Student: What surface does this 72-residue minibinder cover on its target, a DUF4871 domain-containing protein from Paenibacillus?

Target: MLNIYRTCLLIAVLFIFSGCTEAANTAVEISPTFTSEGLEMQGIEGKIGILGSEFIAGKPNKHMWHFWGTKEELSANFRVEAVNTNTGEKINPFTLDNPTPIGGPNNGADGHVPSSMELPEPGVWQLDAYLDANLFGSITVEVK

Starting binder: MSEEVRKVLEKAEEAADMNAVMDVMFLVQMGKLPKEIQKEANKEVKKALKMDPEERKKSIKKYIKELKEKLQ

Structure prediction before any mutation:
Amino acid sequence: MLNIYRTCLLIAVLFIFSGCTEAANTAVEISPTFTSEGLEMQGIEGKIGILGSEFIAGKPNKHMWHFWGTKEELSANFRVEAVNTNTGEKINPFTLDNPTPIGGPNNGADGHVPSSMELPEPGVWQLDAYLDANLFGSITVEVK
Amino acid sequence: MSEEVRKVLEKAEEAADMNAVMDVMFLVQMGKLPKEIQKEANKEVKKALKMDPEERKKSIKKYIKELKEKLQ
């Protein structure tokens, strides 16, 4: 009886910690690279990609955003929420005007827009790209 | 050339890194270069983006010097 109670309690505690750890420690893999018209991009091939230099913490970095979608989908207000996957910190990474509206076809994509982004801390950050109210796609990057 | 463009190009020439290539690309995309130079600059930027890092550094630095001379 005592061993059964102690085992159930340990399992319950581990389950709670695992749930919290799993939620707080959700594995977010760095987005793969792919090639479009000979240019290397990071993101989701056929959906969304960024072209630019590596991210350096505290330094503004220029990136060109690329979108694959219908004209109707891309006729939207574009915004990004950058999420630090370790801390859950959420910021608007853009250092200049919001990069909207999305421009026409470029680099093999259906739409493009230039941006300047700054991420304040090293680590793994998720860039959630919204077109109007809809999450269009996410790009996970490493910040050095 | 405008002061904005001059400052961008001077910084980009000194750095001669991937950000320098992106700086020129953004000037092209924002229409900040003279019309007769925009097409050439776009071509040079896309060529540089396809190079390895050492070739890119040399190529973009050389082109930015030429661009500054053209834009005086």

Tutor: It covers strands bearing the target's L39, L51, K62 to M64 and H112 to S115, plus nearby loops. The binder's helix 2 supplies M18 through Q29, and helix 3 adds K46, L49 and K50. All structures and binding outcomes here are computed, with no experiment behind them.

Student: Does binding survive the binder swaps D to Q at position 23, F to Q at 26 and Q to W at 29?

Tutor: No, it is predicted to weaken sharply. The pose shifts: W29 takes over much of F26's patch around target M64 and P114, Q23 and Q26 hydrogen-bond to target N106, and the salt bridge to target K62 disappears. No single swap can be blamed.

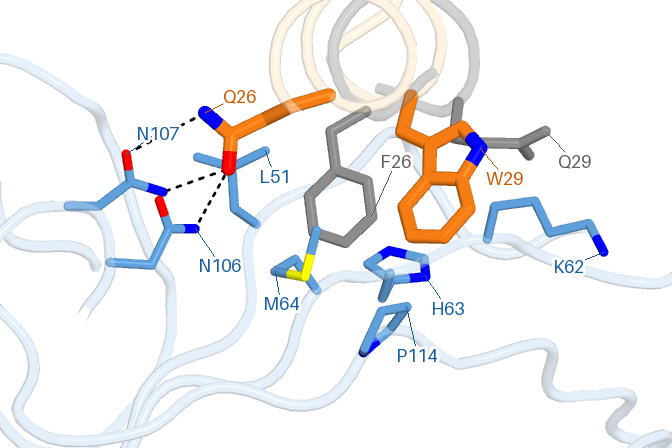
F to Q at 26 and Q to W at 29 near target M64, N106 and P114, old binder overlaid on the new pose, with old side chains gray, new orange and target residues blue. Dashes in these pictures mark polar contacts in a single prediction; only those that persist from model to model count as bonds in the text.

Student: Is affinity gained or lost with N to L at 19, M to V at 25 and Q to H at 29?

Tutor: Predicted affinity falls steeply, and no reliable pose emerges. The parent's hydrogen bonds to target S53 and H112 and its packing on M64 are all disturbed together.

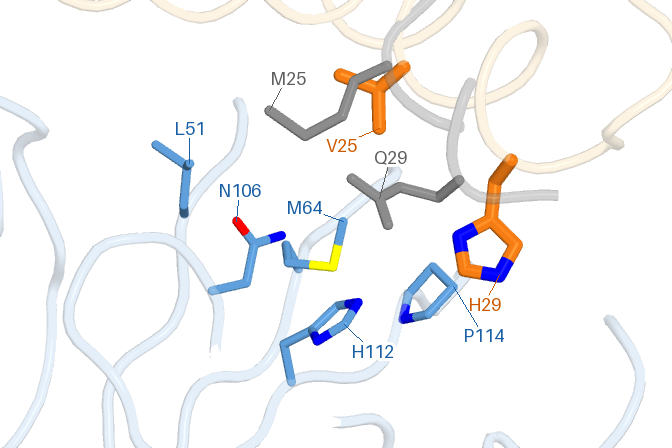
Q to H at 29 and M to V at 25, overlaid on the parent's pose near target M64 and H112.

Student: How do D to N at 23 and F to D at 26 affect the bound state?

Tutor: It is strongly destabilised in the model, with no dependable placement. Plausibly, neutralising the partner of target K62 and putting a charge against greasy M64 and P114 both hurt.

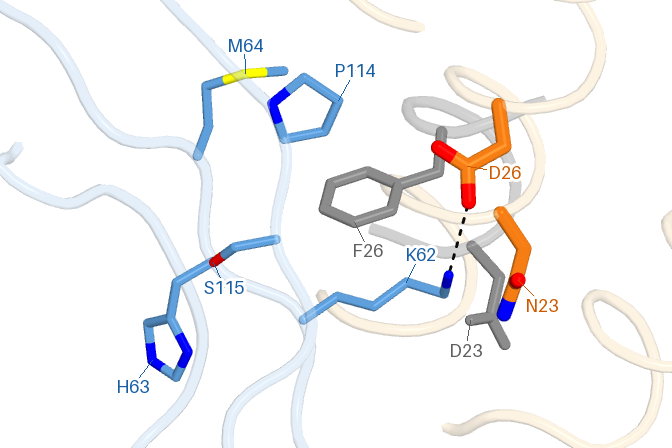
F to D at 26 and D to N at 23 near target K62, M64 and P114.

Student: Does binding withstand M to I at 25 alone?

Tutor: No, predicted binding is much weaker. Methionine rests against target M64, whereas isoleucine only grazes it. Both are hydrophobic, so the shorter, branched shape probably matters.

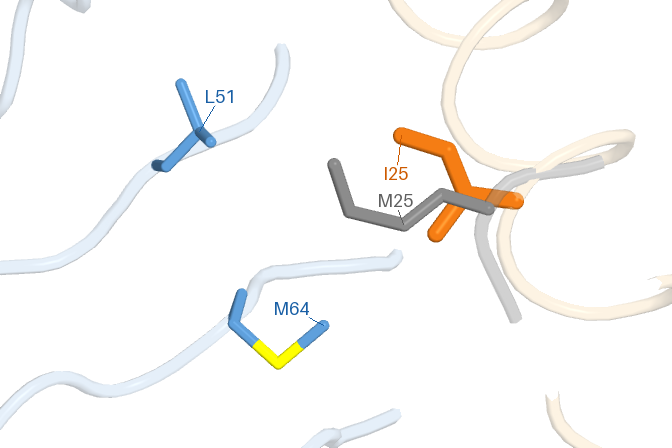
M to I at 25 beside target L51 and M64.

Student: What happens to affinity with M to S at 18, D to Y at 23 and F to Y at 26?

Tutor: Computed affinity drops heavily, leaving the pose uncertain. Packing on target S53, the K62 salt bridge and the ring against P114 are all altered, so the cause is unresolved.

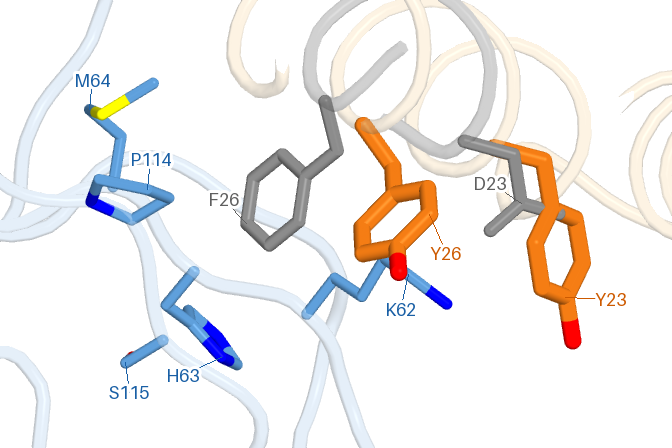
F to Y at 26 and D to Y at 23, overlaid on the parent's pose near target K62 and P114.

Student: What does R to M at 56 do to the bound state?

Tutor: It is predicted to be stabilised, making this candidate the parent. Neither side chain, in helix 4, holds a steady target contact. Binder M18 gains packing on target G52, and M25 on L51, but how a distant swap helps is unclear.

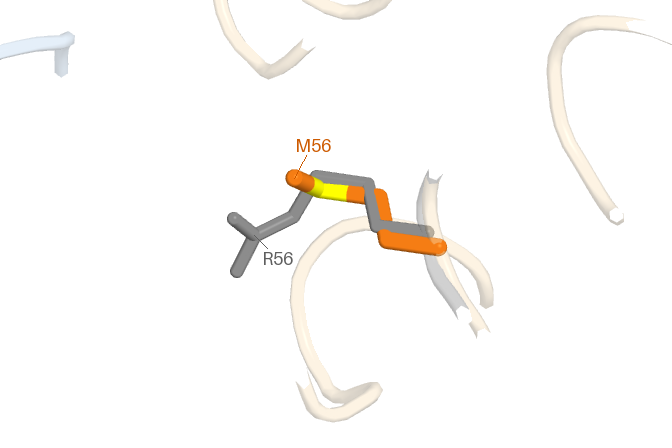
R to M at 56, with no target residue close enough to draw.

Student: Does binding survive K to V at 46?

Tutor: No, it weakens greatly in the prediction. Lysine hydrogen-bonds to the target's loop residues N106 and N107. Valine, short and with no side-chain donor, merely brushes target L39.

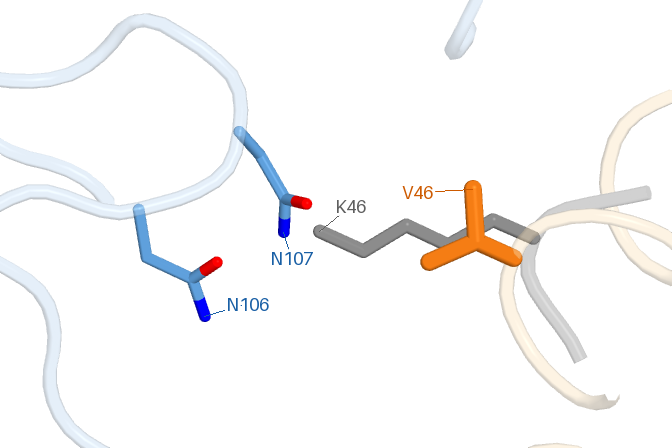
K to V at 46 beside target N106 and N107.

Student: Does affinity rise or fall with N to E at 19, Q to E at 29 and Q to T at 38?

Tutor: Predicted affinity rises, and the new parent keeps all three. E19 retains a hydrogen bond to target S53, through backbone, and adds a salt bridge to K59. E29 keeps target M64 and H112, trading an N106 hydrogen bond for packing on P114. Position 38 makes no lasting contact. Charge pairing may help, but no swap is isolated.

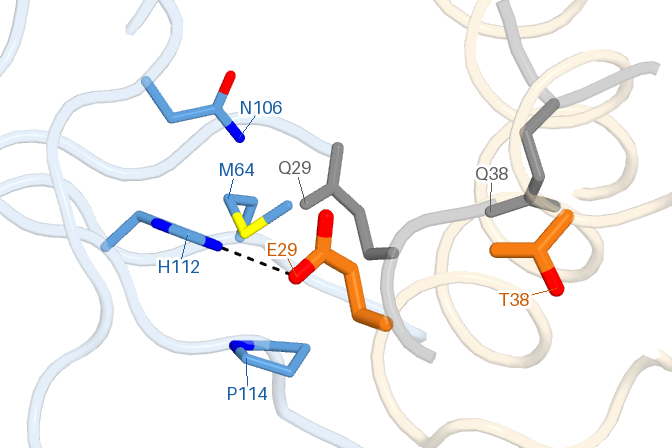
Q to E at 29 and Q to T at 38, with target M64, H112 and P114.

Student: How does the bound state respond to K to L at 46?

Tutor: The model has it destabilised. The hydrogen bond to target N106 goes, and leucine just skims L39 and N107. As with valine, a hydrocarbon apparently cannot replace lysine's polar tip.

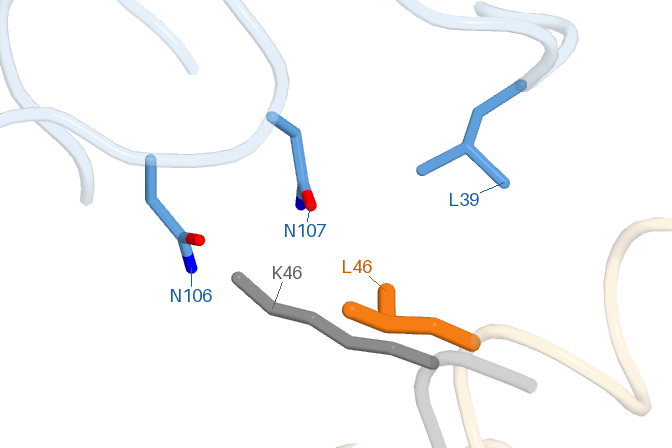
K to L at 46 near target L39, N106 and N107.

Student: Does binding hold with M to I at 18, E to A at 19 and K to A at 46?

Tutor: No, it is expected to weaken severely, and no convincing pose appears. The alanines cannot keep the links to target K59 and N106, while isoleucine may fit L51 through S53 differently.

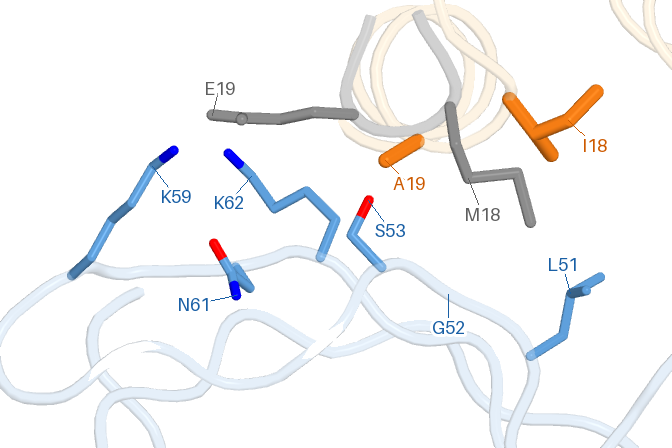
E to A at 19 and M to I at 18, overlaid on the parent's pose near target S53 and K59.

Student: Do F to L at 26 and L to I at 49 gain or lose affinity?

Tutor: They lose a great deal of predicted affinity. L26 keeps target K62 and P114 but gives up L96, S115 and S116. I49 adds target L39 to L51, and E19 switches from K59 to K62. I suspect the missing ring, though the swaps come together.

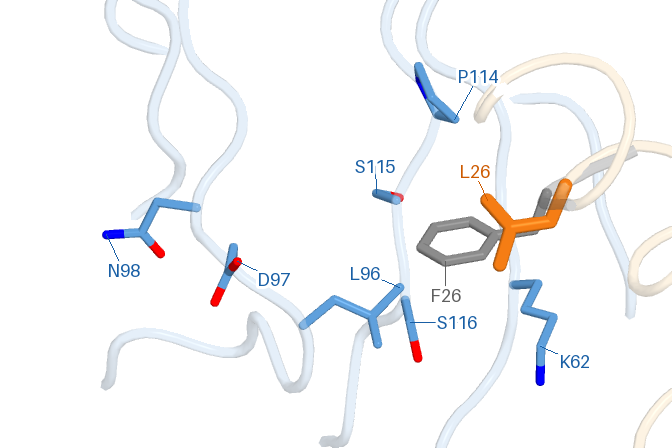
F to L at 26 among target K62, L96 and P114.

Student: What is the impact of M to W at 22 on the bound state?

Tutor: It is badly destabilised in the model, without a trustworthy pose. Methionine nestles among target L51, G52, K62 and H63, where a rigid indole is probably too bulky.

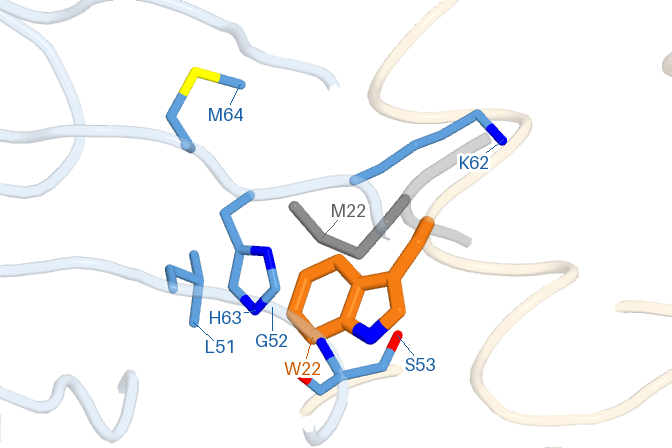
M to W at 22 beside target L51, G52, K62 and H63.

Student: Does binding survive K to E at 7 and M to Y at 25?

Tutor: Yes, it is predicted to improve, and both pass into the parent. Y25 still packs on target M64, loses P114, and hydrogen-bonds to N106 and N107. Binder M22 and F26 also gain M64, and M30 gains P114. Position 7 has no stable target contact, so tyrosine is the likelier contributor, though unproven.

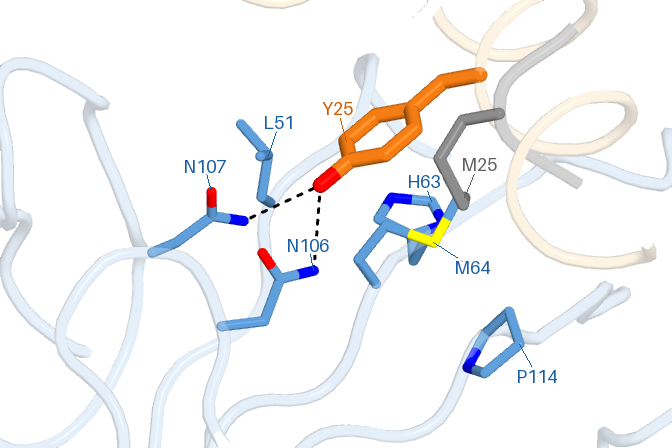
M to Y at 25 near target M64, N106 and N107.

Student: Which way does affinity move with K to Q at 46 and L to R at 49?

Tutor: Far down, by prediction, with no settled pose. Glutamine may fall short of target N106 and N107, while arginine brings charge where leucine meets hydrophobic L39.

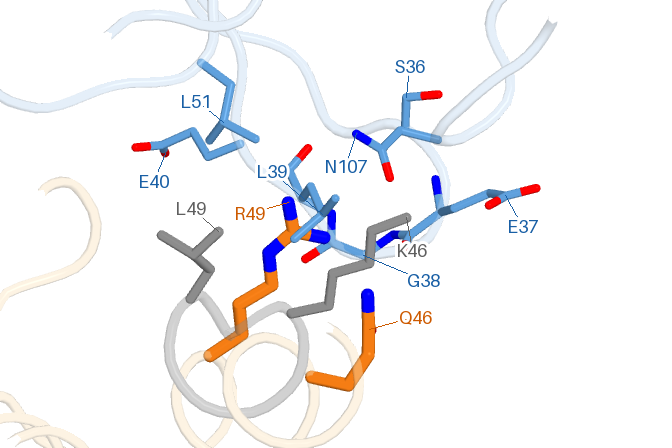
K to Q at 46 and L to R at 49, overlaid on the parent's pose near target L39 and N107.

Student: How does the bound state fare with Y to A at 25, F to Y at 26 and K to Q at 50?

Tutor: It is computed to be less stable. A25 loses the asparagine hydrogen bonds and scarcely reaches target M64. Y26 keeps target K62 and L96 but leaves M64, P114 and S115, and Q50 loosens contact with G38 and L39. Any of these could contribute.

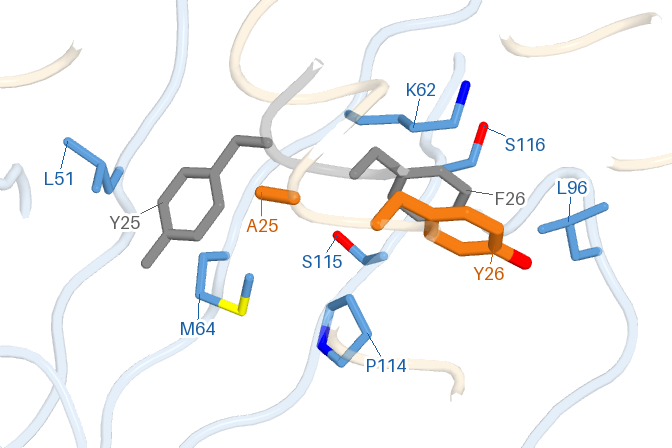
F to Y at 26 and Y to A at 25 near target K62, M64 and P114.

Student: Does binding stay intact with M to A at 22 and Y to M at 25?

Tutor: No, predicted binding weakens markedly. A22 keeps only target K62, losing L51, G52, H63 and M64. M25 packs on L51 and M64 but forfeits the hydrogen bonds. Earlier parents tolerate M25, so the gap at 22 is a reasonable suspect.

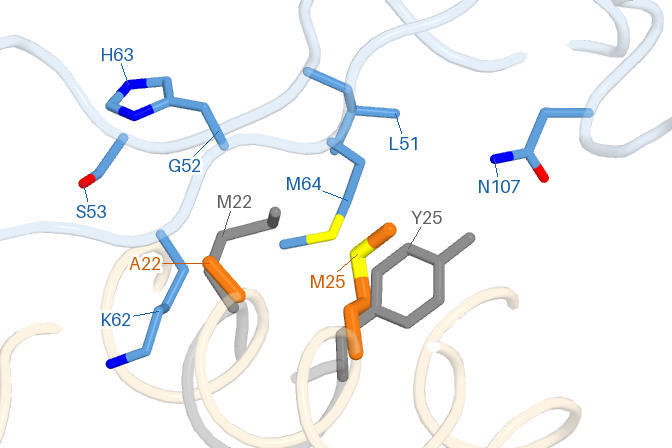
M to A at 22 and Y to M at 25 near target L51, H63 and M64.

Student: Which design comes out best?

Tutor: The current parent, carrying E7, E19, Y25, E29, T38 and M56. It has a confident modelled interface and is predicted to bind far better than the start.

Its sequence: MSEEVREVLEKAEEAADMEAVMDVYFLVEMGKLPKEITKEANKEVKKALKMDPEEMKKSIKKYIKELKEKLQ

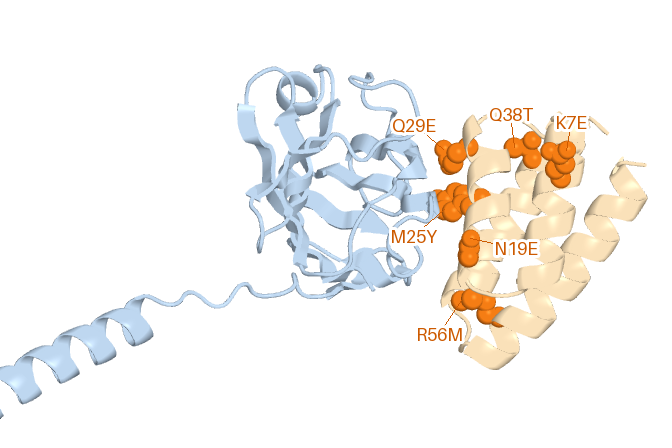
The final complex, target pale blue and binder pale orange, with side chains changed from the start as orange spheres.

Student: So what does this target want from a binder?

Tutor: The predictions favor a hydrophobic centre on helix 2: flexible M22 between target L51 and H63, F26 against L96 and P114, and Y25 spanning M64 and the asparagine loop. Binder K46 supplies a long donor to that loop. With less isolated evidence, they favor acidic E19, D23 and E29 facing target K59, K62 and H112, and packing from binder M18, L49 and K50 at the edges.

Avoid tryptophan at 22, isoleucine at 25, and valine or leucine at 46, each predicted to hurt alone. Shrinking 22 or replacing F26 also looks unfavorable, although those swaps appear only in combinations.